The binder covers a patch of a Streptomyces DinB family protein where aromatic side chains from helices meet a pair of short strand segments and a long loop rich in charged residues and glycine. The structures and binding outcomes described here are all inferred by computation, and none has been measured.

Target sequence: MADDRASLTSFLDYQRATLAMKCQGLTGEQLKQKAIPTSGLTLLGLIRHAASIERSWFRFALGAEDVRSLWPGEVDGTSAEFHVEDADVDEAFGVWREECVRARAVASSFASLDDTVNCGGVTISLRYVLTHMIEEYARHNGHADLLREAIDGAVGE

Starting minibinder, 76 residues: SIEEAIKKALAKKAKKLEKAVKNKNLSDEARKKYEEIMKLIKELRKKDDDEDIQRDYIRVFIYISIFKYQWILKNN

The binder's first helix follows the target loop around P72, G73 and E74. Its third helix lies across target W57 and F60 and reaches V122, I124 and Y128. Every substitution is in the binder, and each step builds on the running best, which changes only when a variant comes out ahead.

## Step 1: I66L

I66L comes out behind the starting design in the prediction. Leucine touches the same target residues as isoleucine (W57, V122, I124 and Y128), so the contacts don't explain the loss. Isoleucine's shape may simply fit this hydrophobic pocket better.

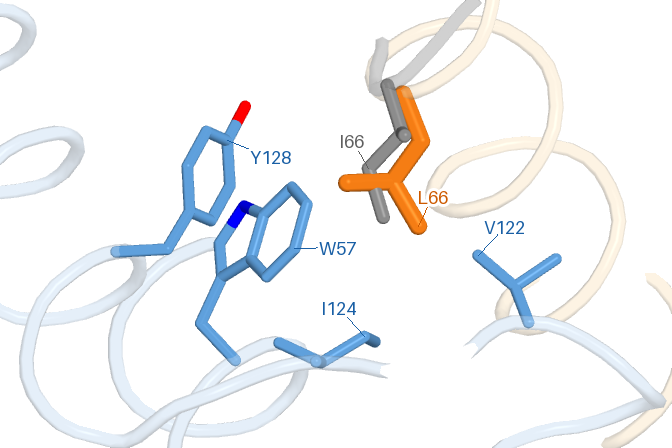
I66L beside target W57, V122, I124 and Y128, with the old side chain gray, the new one orange and the target's residues blue. The close-ups each come from a single predicted structure, whose polar contacts are dashed; the description keeps to bonds found in a majority of the models.

## Step 2: I6N and Y57F

With I6N and Y57F, the design falls behind, and its placement on the target becomes uncertain. Both original residues rested against target P72, and the tyrosine also hydrogen bonded to the backbone of target G73. Making position 6 polar or removing that hydroxyl could be responsible.

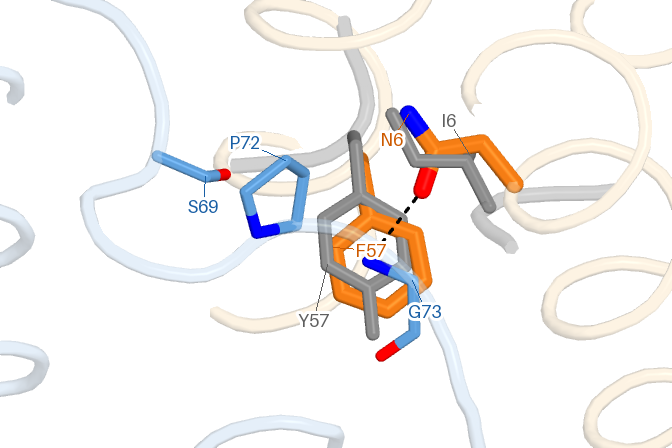
Y57F and I6N near target S69, P72 and G73.

## Step 3: I58M and Y69R

The prediction puts I58M with Y69R ahead, and both are carried forward. Methionine keeps isoleucine's contacts with target F60 and R68, trading S56 and S69 for V67. Where tyrosine only leaned on target Y128, arginine also hydrogen bonds to Y128 and H132 and forms a salt bridge with E135. That polar network is a plausible source of the gain, though neither substitution is tested alone.

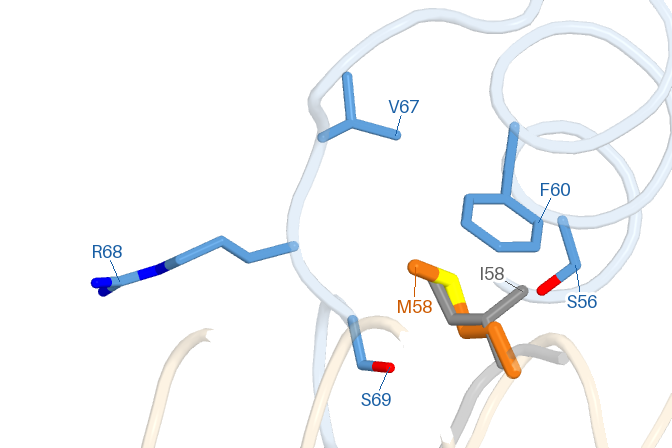
I58M among target S56, F60, V67, R68 and S69.

## Step 4: I6L and I66A

I6L plus I66A lands far behind the running best, with no reliable binding arrangement predicted. Alanine presumably leaves the pocket between target W57 and Y128 underfilled, while leucine may sit differently against target P72.

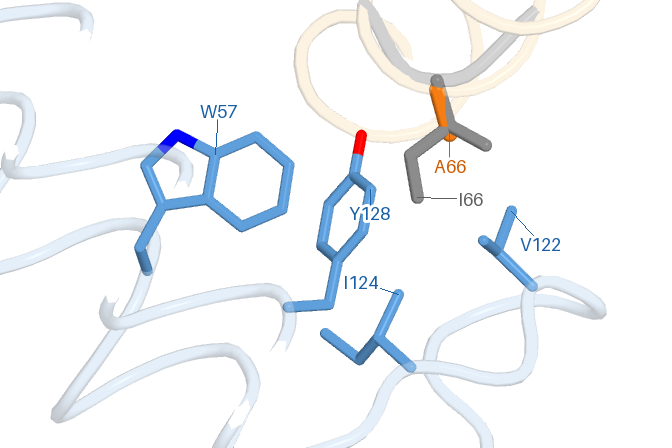
I66A with target W57, V122, I124 and Y128.

## Step 5: A5M and R59N

Combining A5M and R59N puts the design behind. Alanine sat against target G73 and shared a backbone hydrogen bond with E74, whereas methionine loses that bond and only grazes the loop. Asparagine still meets target F60 but no longer reaches G120.

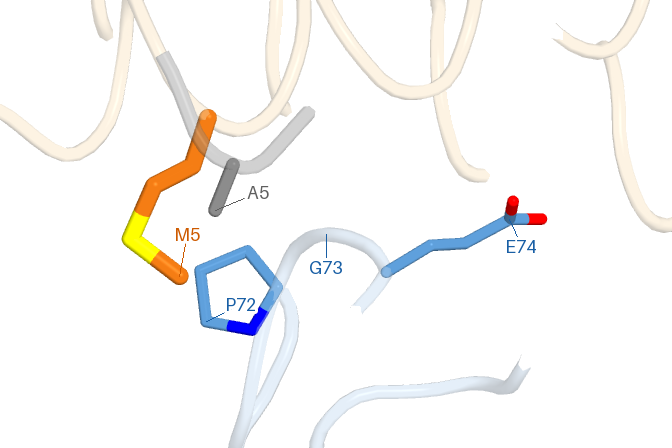
A5M beside target P72, G73 and E74.

## Step 6: M58L and I66M

M58L with I66M comes out behind in the prediction. Both positions keep their target partners, and leucine adds target S69, so the contacts offer no clear cause. As in step 1, side chain shape may matter as well as hydrophobicity.

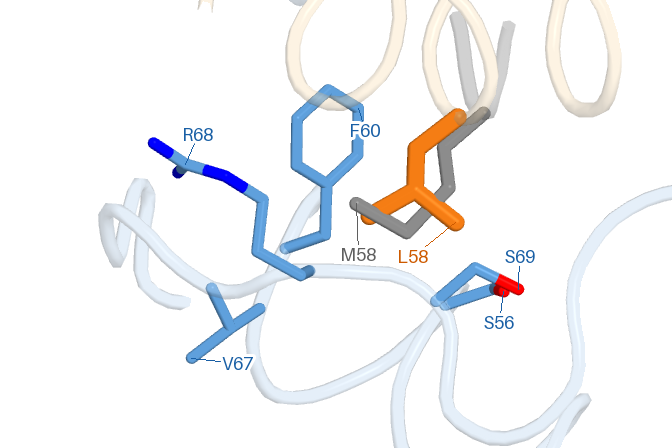
M58L among target S56, F60, V67, R68 and S69.

## Step 7: Q54L and I66V

The Q54L and I66V variant trails the running best. Leucine keeps target R68 and adds P72, but the shorter valine loses target I124, and binder A5 slips off target G73. A less completely filled pocket may be part of the cost.

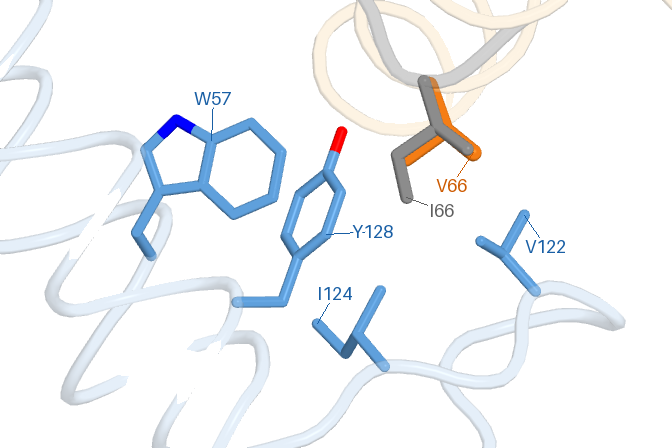
I66V with target W57, V122, I124 and Y128.

## Step 8: K12V and Y57L

Together, K12V and Y57L finish behind. Valine touches target E74 but cannot replace lysine's salt bridge, and leucine finds no lasting partner where tyrosine had brushed the loop. Binder K13 picks up a salt bridge to E74, but binder A5 loses its hold on the loop, suggesting that the first helix shifts.

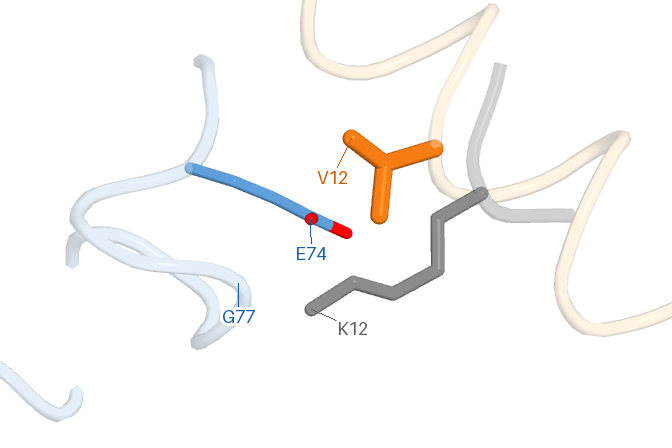
K12V near target E74 and G77.

## Step 9: K12L and Y63V

The prediction places K12L with Y63V behind. Valine keeps target V122 and adds G120. Replacing the lysine again removes its salt bridge to target E74, and binder A5 again loses its loop contacts, so the charge may help position the helix.

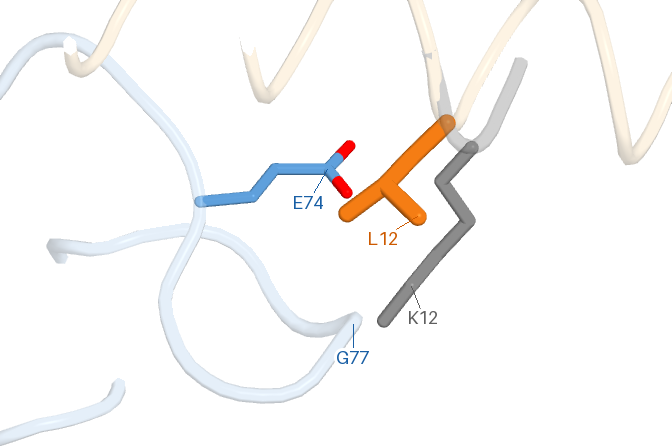
K12L near target E74 and G77.

## Step 10: R59K and I62H

R59K and I62H come out behind. Lysine retains arginine's contacts with target F60 and G120. Histidine stays against target W57 and F60 and adds hydrogen bonds to S56, which may not repay the cost of burying a polar ring among aromatics.

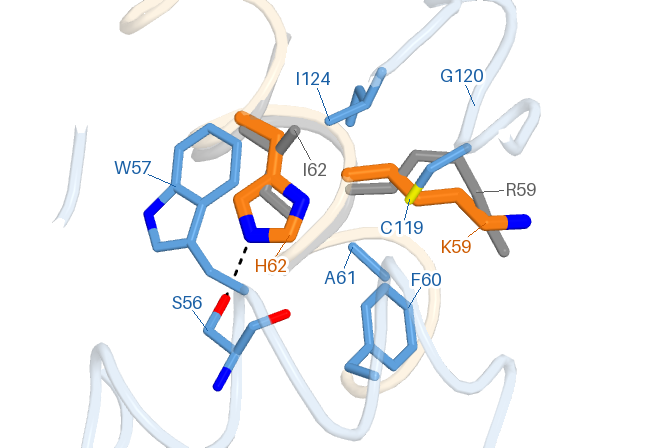
I62H and R59K with target residues including S56, W57, F60 and G120.

## Step 11: K12R and M58S

Pairing K12R with M58S leaves the design behind in the prediction. Arginine preserves the salt bridge to target E74. Serine still touches target F60 and hydrogen bonds to S69, but gives up V67 and R68, making lost packing the likelier explanation.

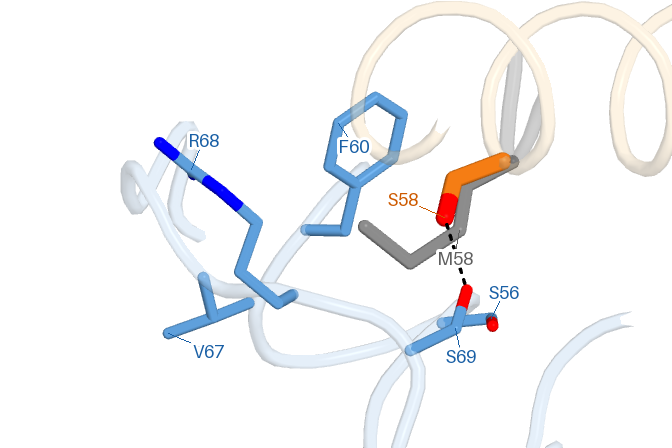
M58S among target S56, F60, V67, R68 and S69.

## Step 12: I6L and M58A

The design carrying I6L and M58A falls far behind and has no dependable modelled position on the target. Alanine probably cannot span target F60, V67 and R68 as methionine did. However, I6L also appears in the large loss at step 4, so it could contribute to both.

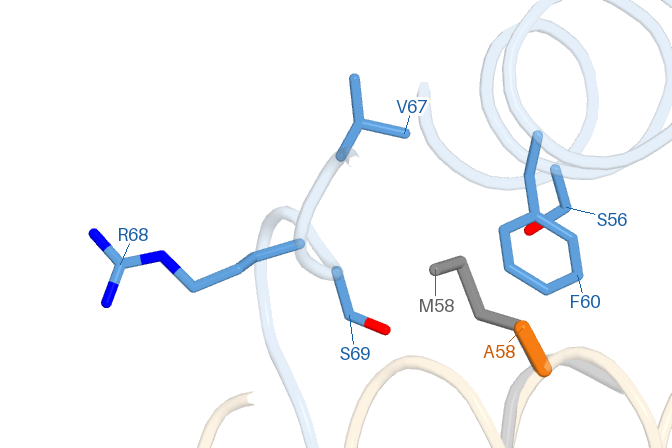
M58A among target S56, F60, V67, R68 and S69.

## Step 13: A5T and Q54W

A5T with Q54W ends up behind. Tryptophan extends glutamine's contact with target R68 to S69 and P72, but threonine only skims the loop and loses the backbone bond to target E74. As with methionine, extra bulk at position 5 may hold the backbones apart.

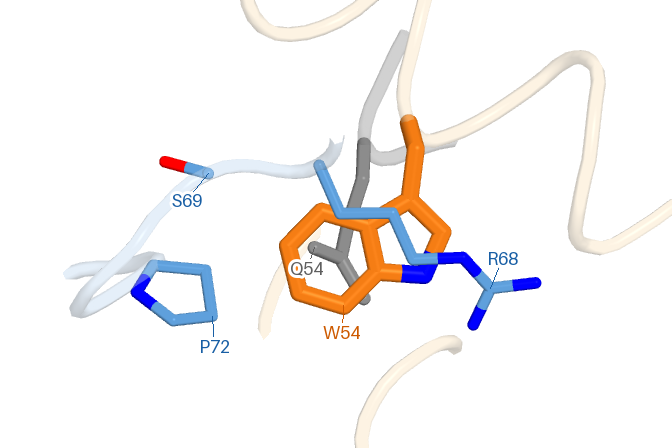
Q54W beside target R68, S69 and P72.

## Step 14: K8R

K8R comes out ahead in the prediction and joins the running best. Lysine had no persistent target partner, whereas arginine hydrogen bonds to the backbone of target E74. Its longer reach and guanidinium group probably secure the loop, outweighing the contact lost between binder R59 and target G120.

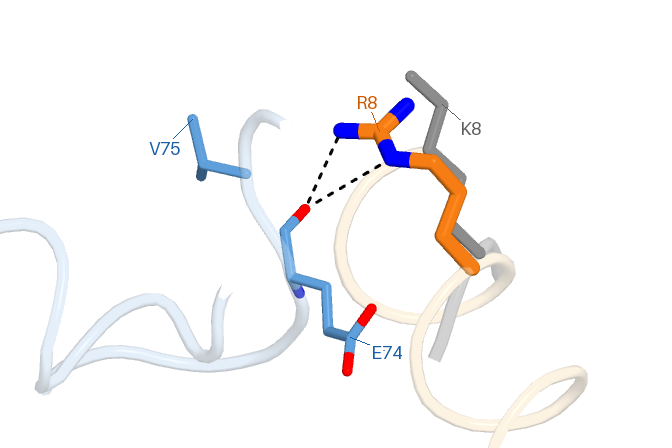
K8R beside target E74 and V75.

## Step 15: Y57H and F61E

Y57H and F61E finish about level with the running best and are not kept. Histidine trades contact with target P72 for a hydrogen bond to S69, while glutamate gives up phenylalanine's contacts with target I53, S56 and W57. Either that packing contributes little, or the changes offset each other.

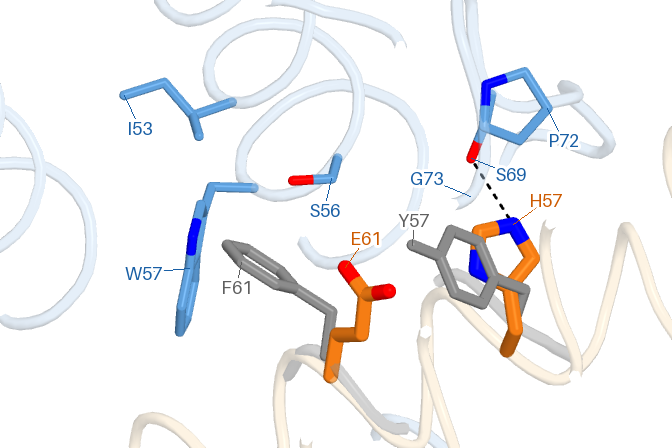
Y57H and F61E with target I53, S56, W57, S69, P72 and G73.

## Step 16: A5S

On its own, A5S comes out behind. Serine hydrogen bonds to the backbone of target E74, but alanine's backbone-to-backbone bond and its contact with target G73 disappear, as does binder R8's bond to E74. Even an added hydroxyl seems enough to disturb this close fit.

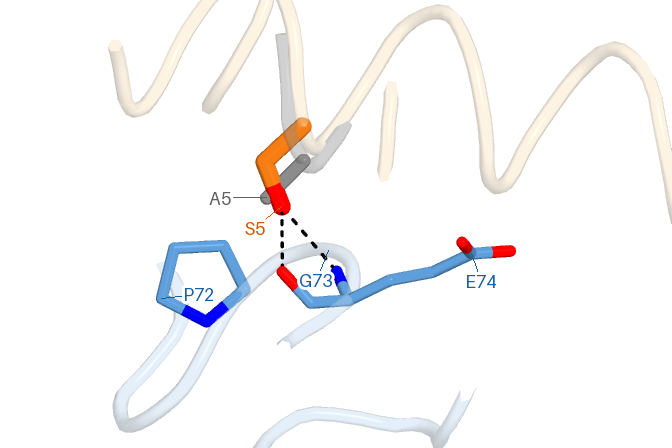
A5S beside target P72, G73 and E74.

## Step 17: R55K and Y63V

With R55K and Y63V, the design moves ahead, and both are kept. Lysine retains the salt bridge to target D66, adds contact with F60 and avoids arginine's close approach to the positive target R68. Valine rests against target G120, giving up tyrosine's hydrogen bond there and its contact with V122. Elsewhere, binder I62 gains target C119, while binder E51 loses its salt bridge to R68. Reduced repulsion may help, but the credit belongs to the pair.

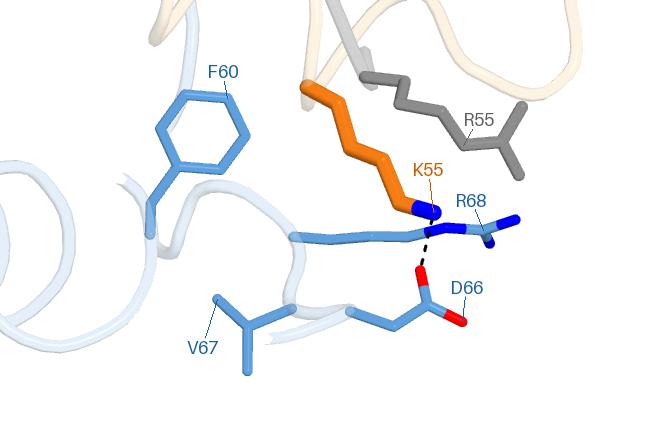
R55K with target F60, D66, V67 and R68.

## Step 18: A5S and A9L

A5S plus A9L trails in the prediction. Both new residues still touch target G73, but the backbone-to-backbone bond with E74 is lost. Binder R8 switches from that glutamate's backbone to a salt bridge with its side chain, which apparently does not compensate.

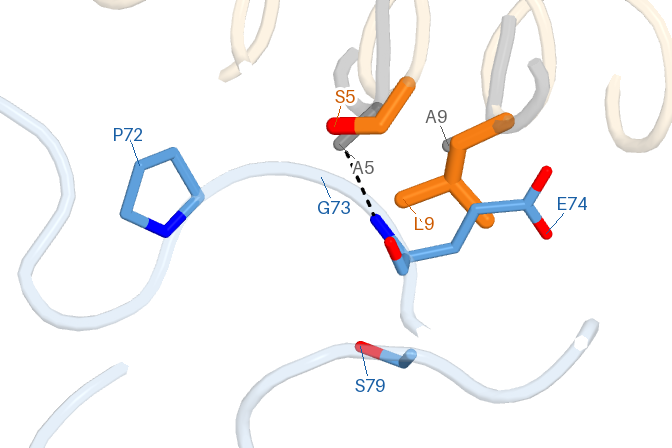
A5S and A9L near target P72, G73, E74 and S79.

## Step 19: A5S and R59L

The prediction has A5S with R59L behind. Leucine keeps target F60 and G120 and adds C119, which binder I62 loses. Serine brings the same disruption around target E74 as in step 16, so leucine's own effect remains unclear.

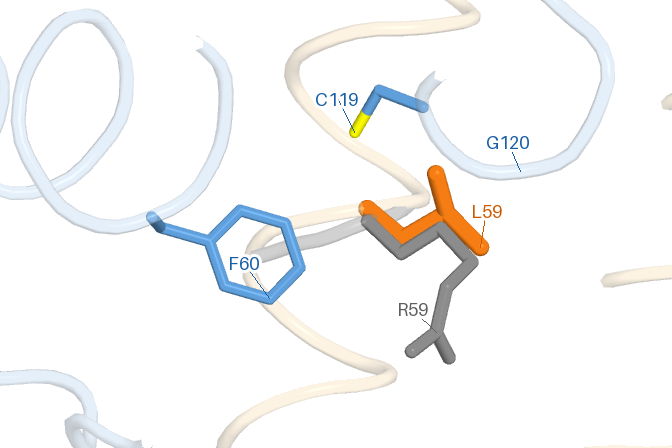
R59L with target F60, C119 and G120.

## The resulting design and what the target wants

The overall best is the design from step 17, carrying K8R, R55K, I58M, Y63V and Y69R. It comes out far ahead of the start in the prediction, with a confidently modelled interface.

Final sequence: SIEEAIKRALAKKAKKLEKAVKNKNLSDEARKKYEEIMKLIKELRKKDDDEDIQKDYMRVFIVISIFKRQWILKNN

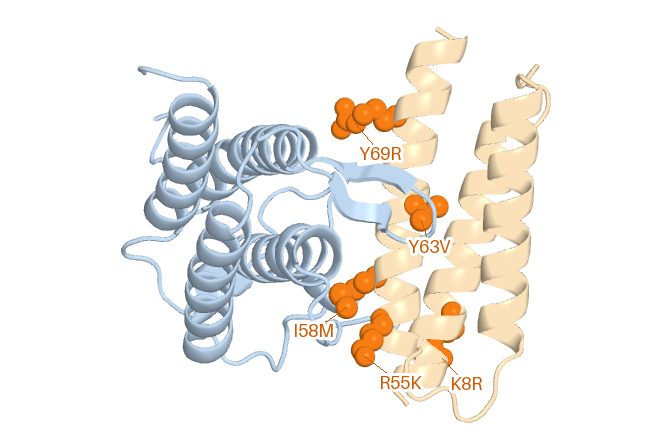
The whole final complex, with the target pale blue, the binder pale orange and side chains that differ from the start as orange spheres.

On the binder's first helix, the predictions favor a close approach to the target loop: alanine at position 5, isoleucine at 6 against P72, arginine at 8 for the backbone of E74, and a positive residue at 12 for its carboxylate.

On the third helix, they favor a hydrophobic center of binder M58, I62 and I66 over target F60, W57 and the neighboring pocket. Around it, lysine at 55 pairs with target D66, valine at 63 meets target G120, and arginine at 69 reaches target Y128, H132 and E135. Most of these preferences rest on paired substitutions, with only positions 5, 8 and 66 tested alone.

The predictions argue against enlarging position 5, replacing the isoleucines at 6 and 66, removing the charge at 12, shrinking 58 or making 62 polar. Extra contacts alone are a poor guide, especially when they come at the expense of the backbone bond to the target loop.